# Changing a minibinder against HisH, residue by residue

The target was the imidazole glycerol phosphate synthase subunit HisH from Archaea.

Target sequence: MKRIVIIDYGLGNLRSVQKGLEHAGASPAISGNPEEILAADGIILPGVGAFIDAMKCLVPLKKTIAEFAESGKPMLGICLGQQVLMSSSEEGRLTDGLDLIQGRVLRFPKSELKVPQMGWNNIRVKQDHPLFKGIPDGSFVYFVHSYYVDTAAENTLASCEYGLEYAASVVNSKGNVMGTQFHPEKSGATGLKILRNFVEMC

Starting minibinder: QSEEEQIKKLLQAMDKVLIVLPEKFYEFLDKNIFNKKASKSKLLKFLKSLDFDEDSSDEEVEKQVSKQMKIMAKEKEKENQ

A model of the two together, with the target as the first chain:
Amino acid sequence: MKRIVIIDYGLGNLRSVQKGLEHAGASPAISGNPEEILAADGIILPGVGAFIDAMKCLVPLKKTIAEFAESGKPMLGICLGQQVLMSSSEEGRLTDGLDLIQGRVLRFPKSELKVPQMGWNNIRVKQDHPLFKGIPDGSFVYFVHSYYVDTAAENTLASCEYGLEYAASVVNSKGNVMGTQFHPEKSGATGLKILRNFVEMC
Amino acid sequence: QSEEEQIKKLLQAMDKVLIVLPEKFYEFLDKNIFNKKASKSKLLKFLKSLDFDEDSSDEEVEKQVSKQMKIMAKEKEKENQ
Repeated sequence: MKRIVIIDYGLGNLRSVQKGLEHAGASPAISGNPEEILAADGIILPGVGAFIDAMKCLVPLKKTIAEFAESGKPMLGICLGQQVLMSSSEEGRLTDGLDLIQGRVLRFPKSELKVPQMGWNNIRVKQDHPLFKGIPDGSFVYFVHSYYVDTAAENTLASCEYGLEYAASVVNSKGNVMGTQFHPEKSGATGLKILRNFVEMC
Repeated sequence: QSEEEQIKKLLQAMDKVLIVLPEKFYEFLDKNIFNKKASKSKLLKFLKSLDFDEDSSDEEVEKQVSKQMKIMAKEKEKENQ
């Protein structure tokens, strides 16, 4: 049985992610304990709220998360959890992230488009990676965010267009540290397939 | 109420449905949102029809969700006939 840990760092609604993973066939634990995190076969880094607040809460776990990433075992950041994987964010003030994937988090520019982006938008799959196994190009997934990830093409698993093209999903060079800007747990069959793919990687 | 606060409330409603009634949540999305290239207006209409918050009981959530899914099913039958 795969041991998947949803990281509880004191911020976020973890139960929705838990329910999504349960529906995808996993039985995740919720934990903020470094020993339990490092023993996991895979970890989920969720998040809601401001980047600065998330990074403050993650300070006690920063070394633990970095060690897990080095192990080569899969991890998935969801929404704010994707953003904290990056080098930095401009939200509020310039703030360092976990720096597991090179790139930065920027606010959508002013335009006639509504910010935050909220709703269903299609993604373009950019790489052949296990996380997107069986996910058709142009699939719709659920977005709710005011900031987006700006990163290199080699770190982009999937892109989305919303006034500009941005990284809807990211990956590190080893292929084990992954993120989605969208919420797979709220994205119906497509999102559940992505979560099942993550579980299969564990 | 700002647009951002309205969006936050809708997300909280979506989360509550997913937590309390995960199977019905995924059934709703499959039947109404993804099967027809994601009808945003149907999702917003459904979520706005729910009158509960973080403190609402599971029974209250189930009652409201079941009621609204029944209404939407009846409307869909009329459109197909």

All structures and binding outcomes here were computed by a model, not measured.

## Round 1: I33->Y

The change I33->Y was predicted to be neutral. In a binder loop, I33 had rested against the target's W120, whereas tyrosine found no lasting partner, and the neighboring binder residue F34 lost contact with target F140. These losses carried no clear cost, suggesting that the interface depended little on either contact. The starting design remained the template, the best design so far and the basis for the next change.

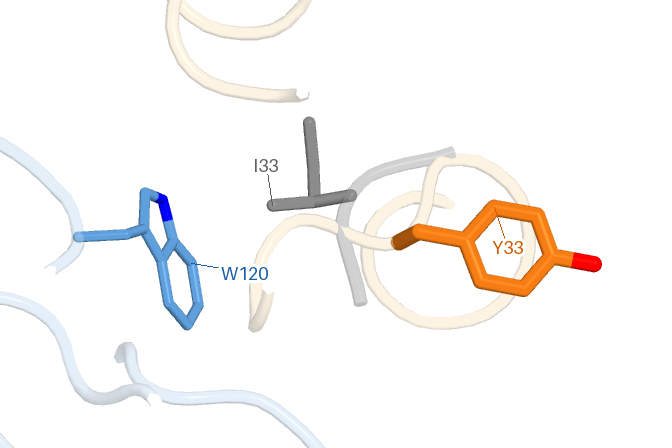
I33->Y beside target W120, with the old side chain in gray, the new one in orange and target residues in blue. Dashes in these pictures mark polar contacts in a single prediction; the description keeps to bonds found in a majority of the models.

## Round 2: I7->W

With I7->W, the design scored about level with the template. In the binder's first helix, isoleucine had lain against target P116 and V144. Tryptophan kept both contacts and also reached target M118. This largely nonpolar patch apparently had room for a bigger side chain but offered no reward for it, and I7 was kept.

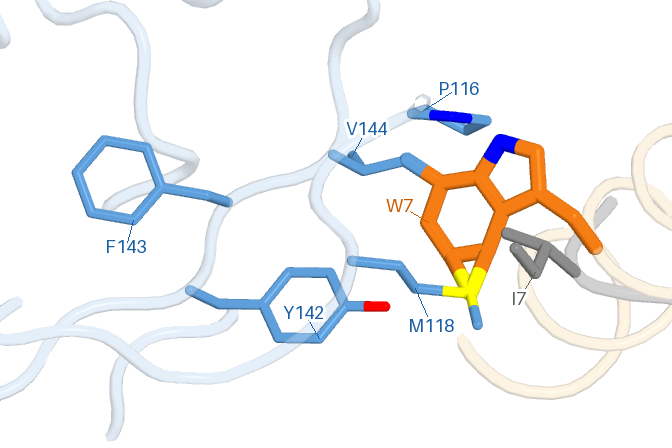
I7->W near target P116, M118, Y142 and V144.

## Round 3: D15->Y

D15->Y was expected to reduce affinity sharply. From the first helix, the binder's aspartate had nestled against target S16, hydrogen-bonded to it and formed a salt bridge with target K186. With tyrosine, the model could no longer place the binder reliably. Replacing a compact carboxylate with a large neutral ring probably removed an important polar anchor. The template was unchanged.

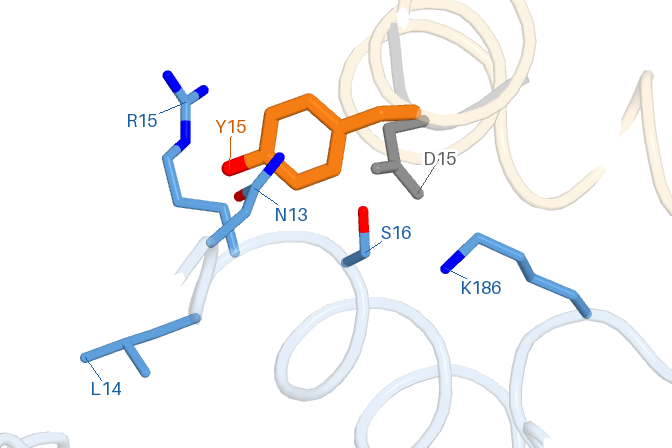
D15->Y laid onto the template's pose, near target N13, R15, S16 and K186.

## Round 4: Y26->R

The predicted effect of Y26->R was strongly negative. Y26, in the binder's second helix, had fitted against target H23 and L192 while hydrogen-bonding to the backbone of target E185. The arginine variant had no dependable binding pose. Arginine can donate hydrogen bonds too, but its flexible, charged side chain was probably a poor substitute for a ring that both filled the site and positioned a hydroxyl group. Tyrosine stayed.

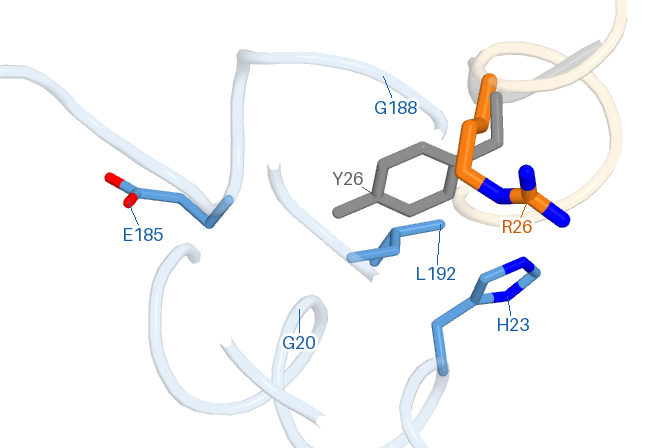
Y26->R superimposed on the template's pose, among target H23, E185, G188 and L192.

## Round 5: L29->I

L29->I left predicted affinity essentially unchanged. Leucine in the second helix had leaned on target W120, and isoleucine touched both W120 and target G188. Nearby, binder D30 gained a hydrogen bond to the backbone of target A189, while binder F34 lost contact with target S187 and G188. Either hydrophobic isomer seemed able to cover the tryptophan, and the template retained leucine.

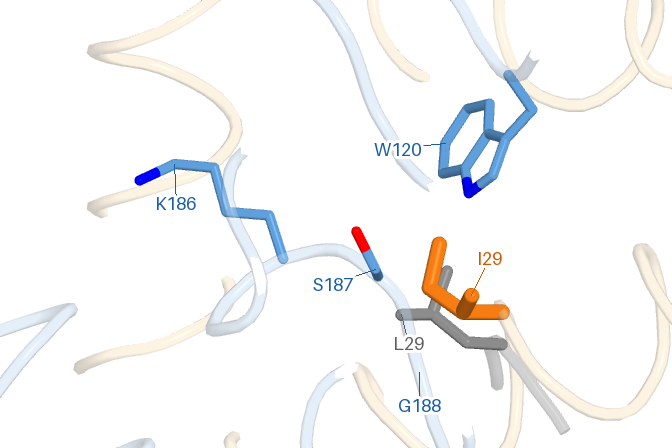
L29->I next to target W120, K186, S187 and G188.

## Round 6: K40->Q

K40->Q was predicted to be beneficial. The lysine, in the binder's third helix, had only grazed target M118. Glutamine hydrogen-bonded to the M118 backbone and settled against target G119. Its neutral amide can both donate and accept hydrogen bonds, which plausibly suited the exposed edge of this target strand. The predicted gain came even though binder F34 lost contact with target F140, and binder L43 with target W120. This variant became the template.

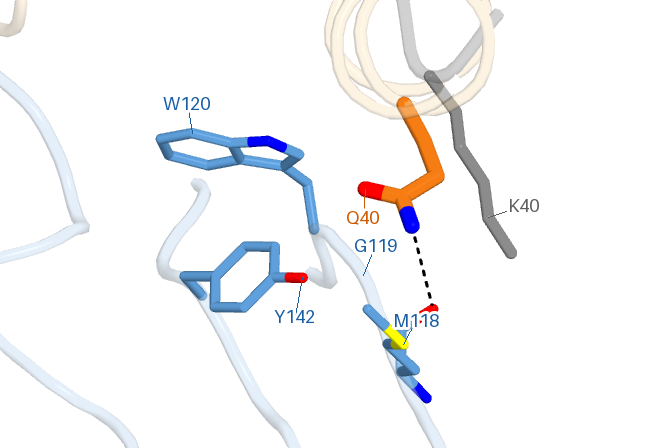
K40->Q alongside target M118, G119, W120 and Y142.

## Round 7: D15->K

The variant with D15->K scored far below the new template. Aspartate had still been hydrogen-bonded to target S16 and paired with target K186, but with lysine the binder's placement became uncertain. Reversing the charge would trade attraction to K186 for repulsion. Since neutral tyrosine had also fared badly, however, losing the carboxylate may have been enough by itself. The change was discarded.

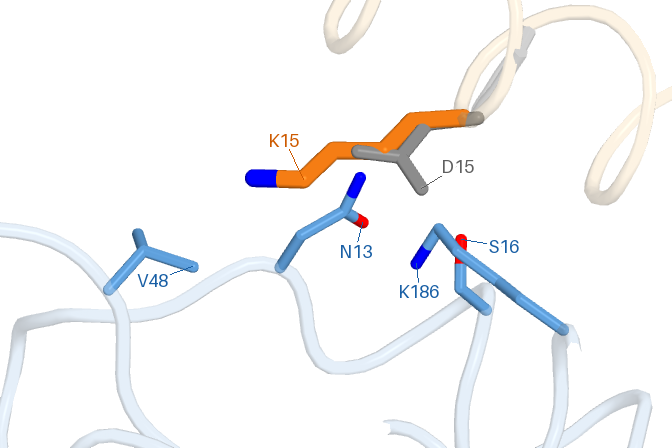
D15->K overlaid on the template's pose, near target N13, S16 and K186.

## Round 8: D15->Y

D15->Y, now made on the template carrying Q40, was again predicted to be strongly deleterious. Tyrosine replaced the aspartate that linked the binder to target S16 and K186, and once more no reliable pose emerged. The hydrogen bond gained at binder position 40 apparently could not compensate for this loss, so D15 was retained.

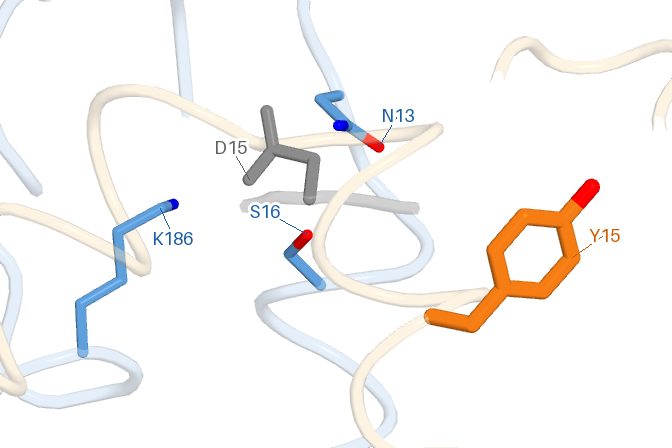
D15->Y placed on the pose of the Q40 template, beside target N13, S16 and K186.

## Round 9: L29->T

L29->T was expected to reduce affinity. In this template, the binder's leucine lay against target W120 and G188, which threonine merely brushed. Binder D30 gained a hydrogen bond to the backbone of target A189, as it had with isoleucine, but that did not offset the loss. Isoleucine and threonine both branch at the beta carbon, so the likely problem was threonine's smaller size and greater polarity. Leucine stayed in place.

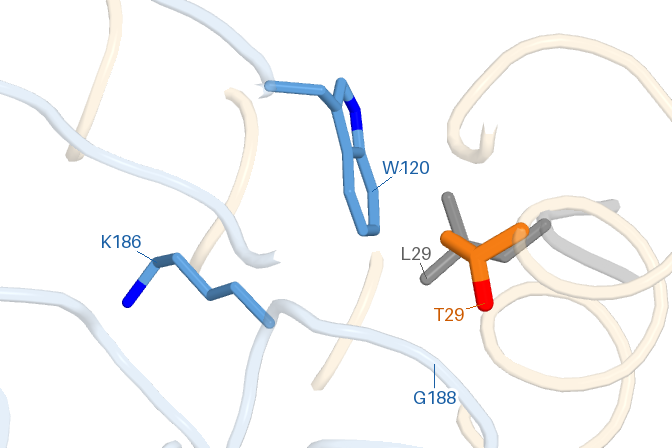
L29->T facing target W120, K186 and G188.

## Round 10: P22->G

For P22->G, the predicted effect was strongly negative. Proline sat at the beginning of the binder's second helix and made only glancing contact with target K19 and H23, yet the glycine variant could not be positioned with confidence. Such light contacts hardly explained the size of the drop. Proline restricts the backbone while glycine frees it, so the change may have loosened the junction between the first two helices. It was not kept.

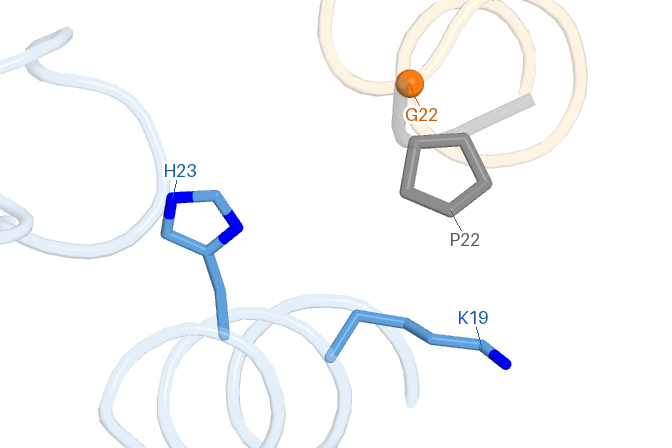
P22->G near target K19 and H23.

## Round 11: P22->Y

P22->Y also scored far below the template. Tyrosine offered much more surface than the proline that skimmed target K19 and H23, but the model found no trustworthy pose for it. Crowding was possible, though it could not account for the glycine result. The simplest inference covering both was that proline's rigid ring helped shape the binder here. P22 remained.

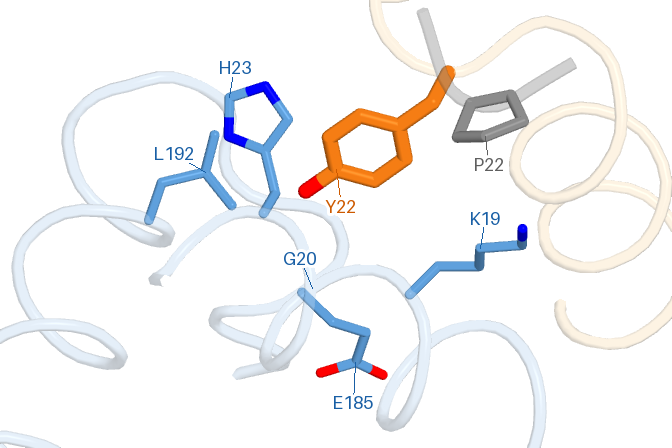
P22->Y among target K19, G20, H23, E185 and L192.

## Round 12: L18->I

L18->I was expected to enhance affinity greatly. Leucine in the first helix had touched target S16, K19 and E185, whereas isoleucine kept only S16. Binder D15 and I19 now also pressed against S16. Meanwhile, binder F25 lost contact with target K186, and D15 came close to the like-charged target E185.

These contacts did not readily explain so large a predicted gain. One possibility was that isoleucine's different branching let the helix seat more snugly around S16. The variant, carrying both I18 and Q40, became the template.

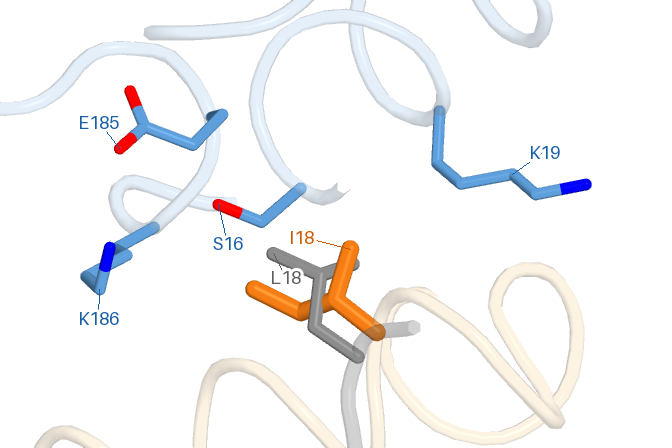
L18->I beside target S16, K19, E185 and K186.

## Round 13: Q40->N

Q40->N was predicted to be deleterious. In this template, the binder's glutamine hydrogen-bonded to both the backbone of target M118 and target Y142, and lay against G119 and Y142. Asparagine kept only the G119 contact. Binder K36 also lost its hydrogen bond and packing with target N121, and binder S39 left target W120, although binder L44 picked up target M118.

Asparagine has the same amide on a chain one methylene shorter. Taken with the earlier lysine comparison, this suggested that the site needed both the amide and the length to deliver it. Q40 was kept.

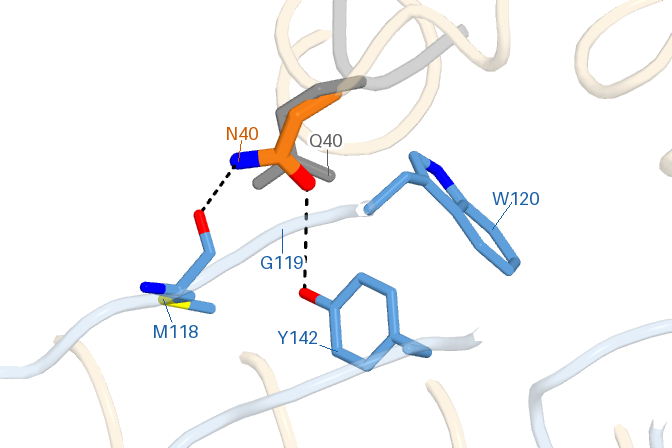
Q40->N against target M118, G119, W120 and Y142.

## Round 14: F34->Y

The predicted effect of F34->Y was negligible. This binder loop residue had touched several target residues in the starting design, but by now it only skimmed F140, and tyrosine did the same. The added hydroxyl group apparently had nothing to engage. The template kept phenylalanine.

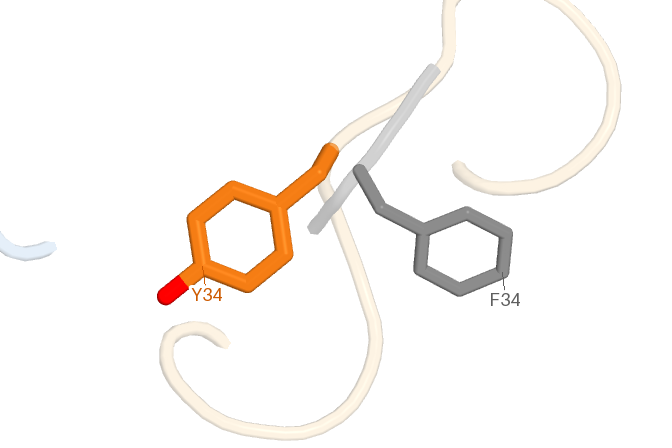
F34->Y, with no target residue near enough to be drawn.

## Round 15: M14->Q

M14->Q was expected to reduce affinity severely. Methionine in the binder's first helix had lain against target Y142 and K186, and the glutamine variant lacked a reliable pose. The two side chains are similar in length, so polarity was the likely cause. A thioether suits an aromatic ring and the hydrocarbon stem of a lysine, whereas an amide is costly to bury without hydrogen-bond partners. The change was dropped.

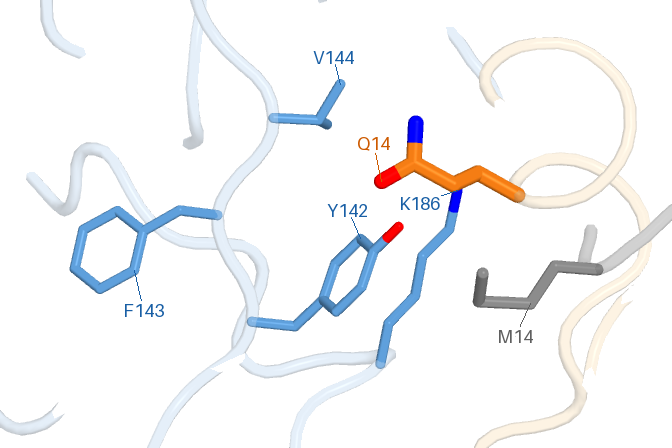
M14->Q near target Y142, F143, V144 and K186.

## Round 16: K76->M

With K76->M, the design scored far below the template. Neither residue made lasting contact with the target from this position in the binder's fourth helix. Elsewhere, binder K36 lost its hydrogen bond and packing with target N121, and binder S39 lost target W120. Binder D15, L43 and L44 gained contacts with target N13, W120 and M118, respectively. No direct contact explained the result, which may have reflected an indirect shift in the binder's fold or placement. K76 was retained.

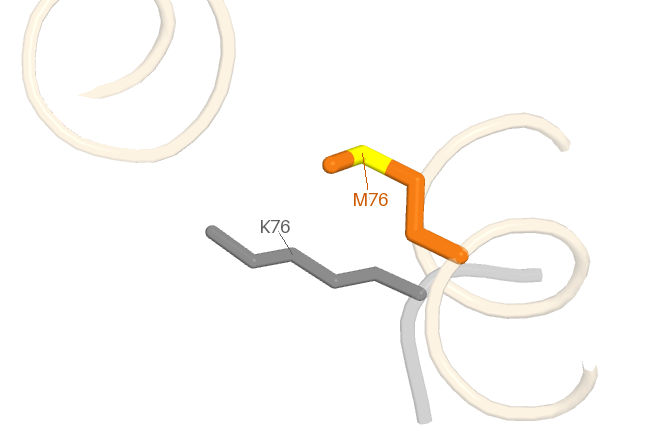
K76->M, with no target residue close enough to appear.

## The final design

The best design was the template from round 12, which carried K40->Q + L18->I. It scored far above the starting design, and its interface was predicted with confidence.

Final sequence: QSEEEQIKKLLQAMDKVIIVLPEKFYEFLDKNIFNKKASQSKLLKFLKSLDFDEDSSDEEVEKQVSKQMKIMAKEKEKENQ

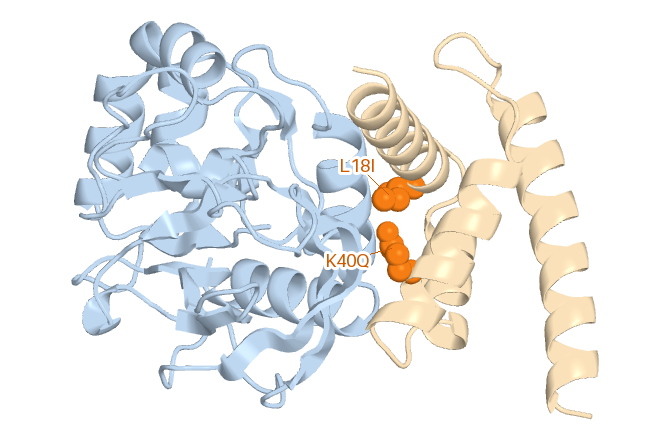
The final complex, with the target in pale blue, the binder in pale orange and the changed side chains I18 and Q40 as orange spheres.

## What the predictions favored against HisH

In the binder's first helix, the predictions favored aspartate at 15 for target S16 and K186, nonpolar methionine at 14 against target Y142 and K186, and isoleucine over leucine at 18 beside target S16. In the second helix, they favored proline at 22, tyrosine at 26 against target H23, L192 and the E185 backbone, and leucine or isoleucine at 29 on target W120. In the third, they favored glutamine at 40, long enough to hydrogen-bond to the target's M118 backbone and Y142.

Larger aromatic side chains at binder positions 7, 33 and 34 were tolerated without predicted benefit. The predictions argued against giving up the carboxylate at 15, the proline at 22 or the ring at 26, putting polar residues at 14 or 29, and shortening the amide at 40. They also favored keeping lysine over methionine at 76, although that position lay away from the target.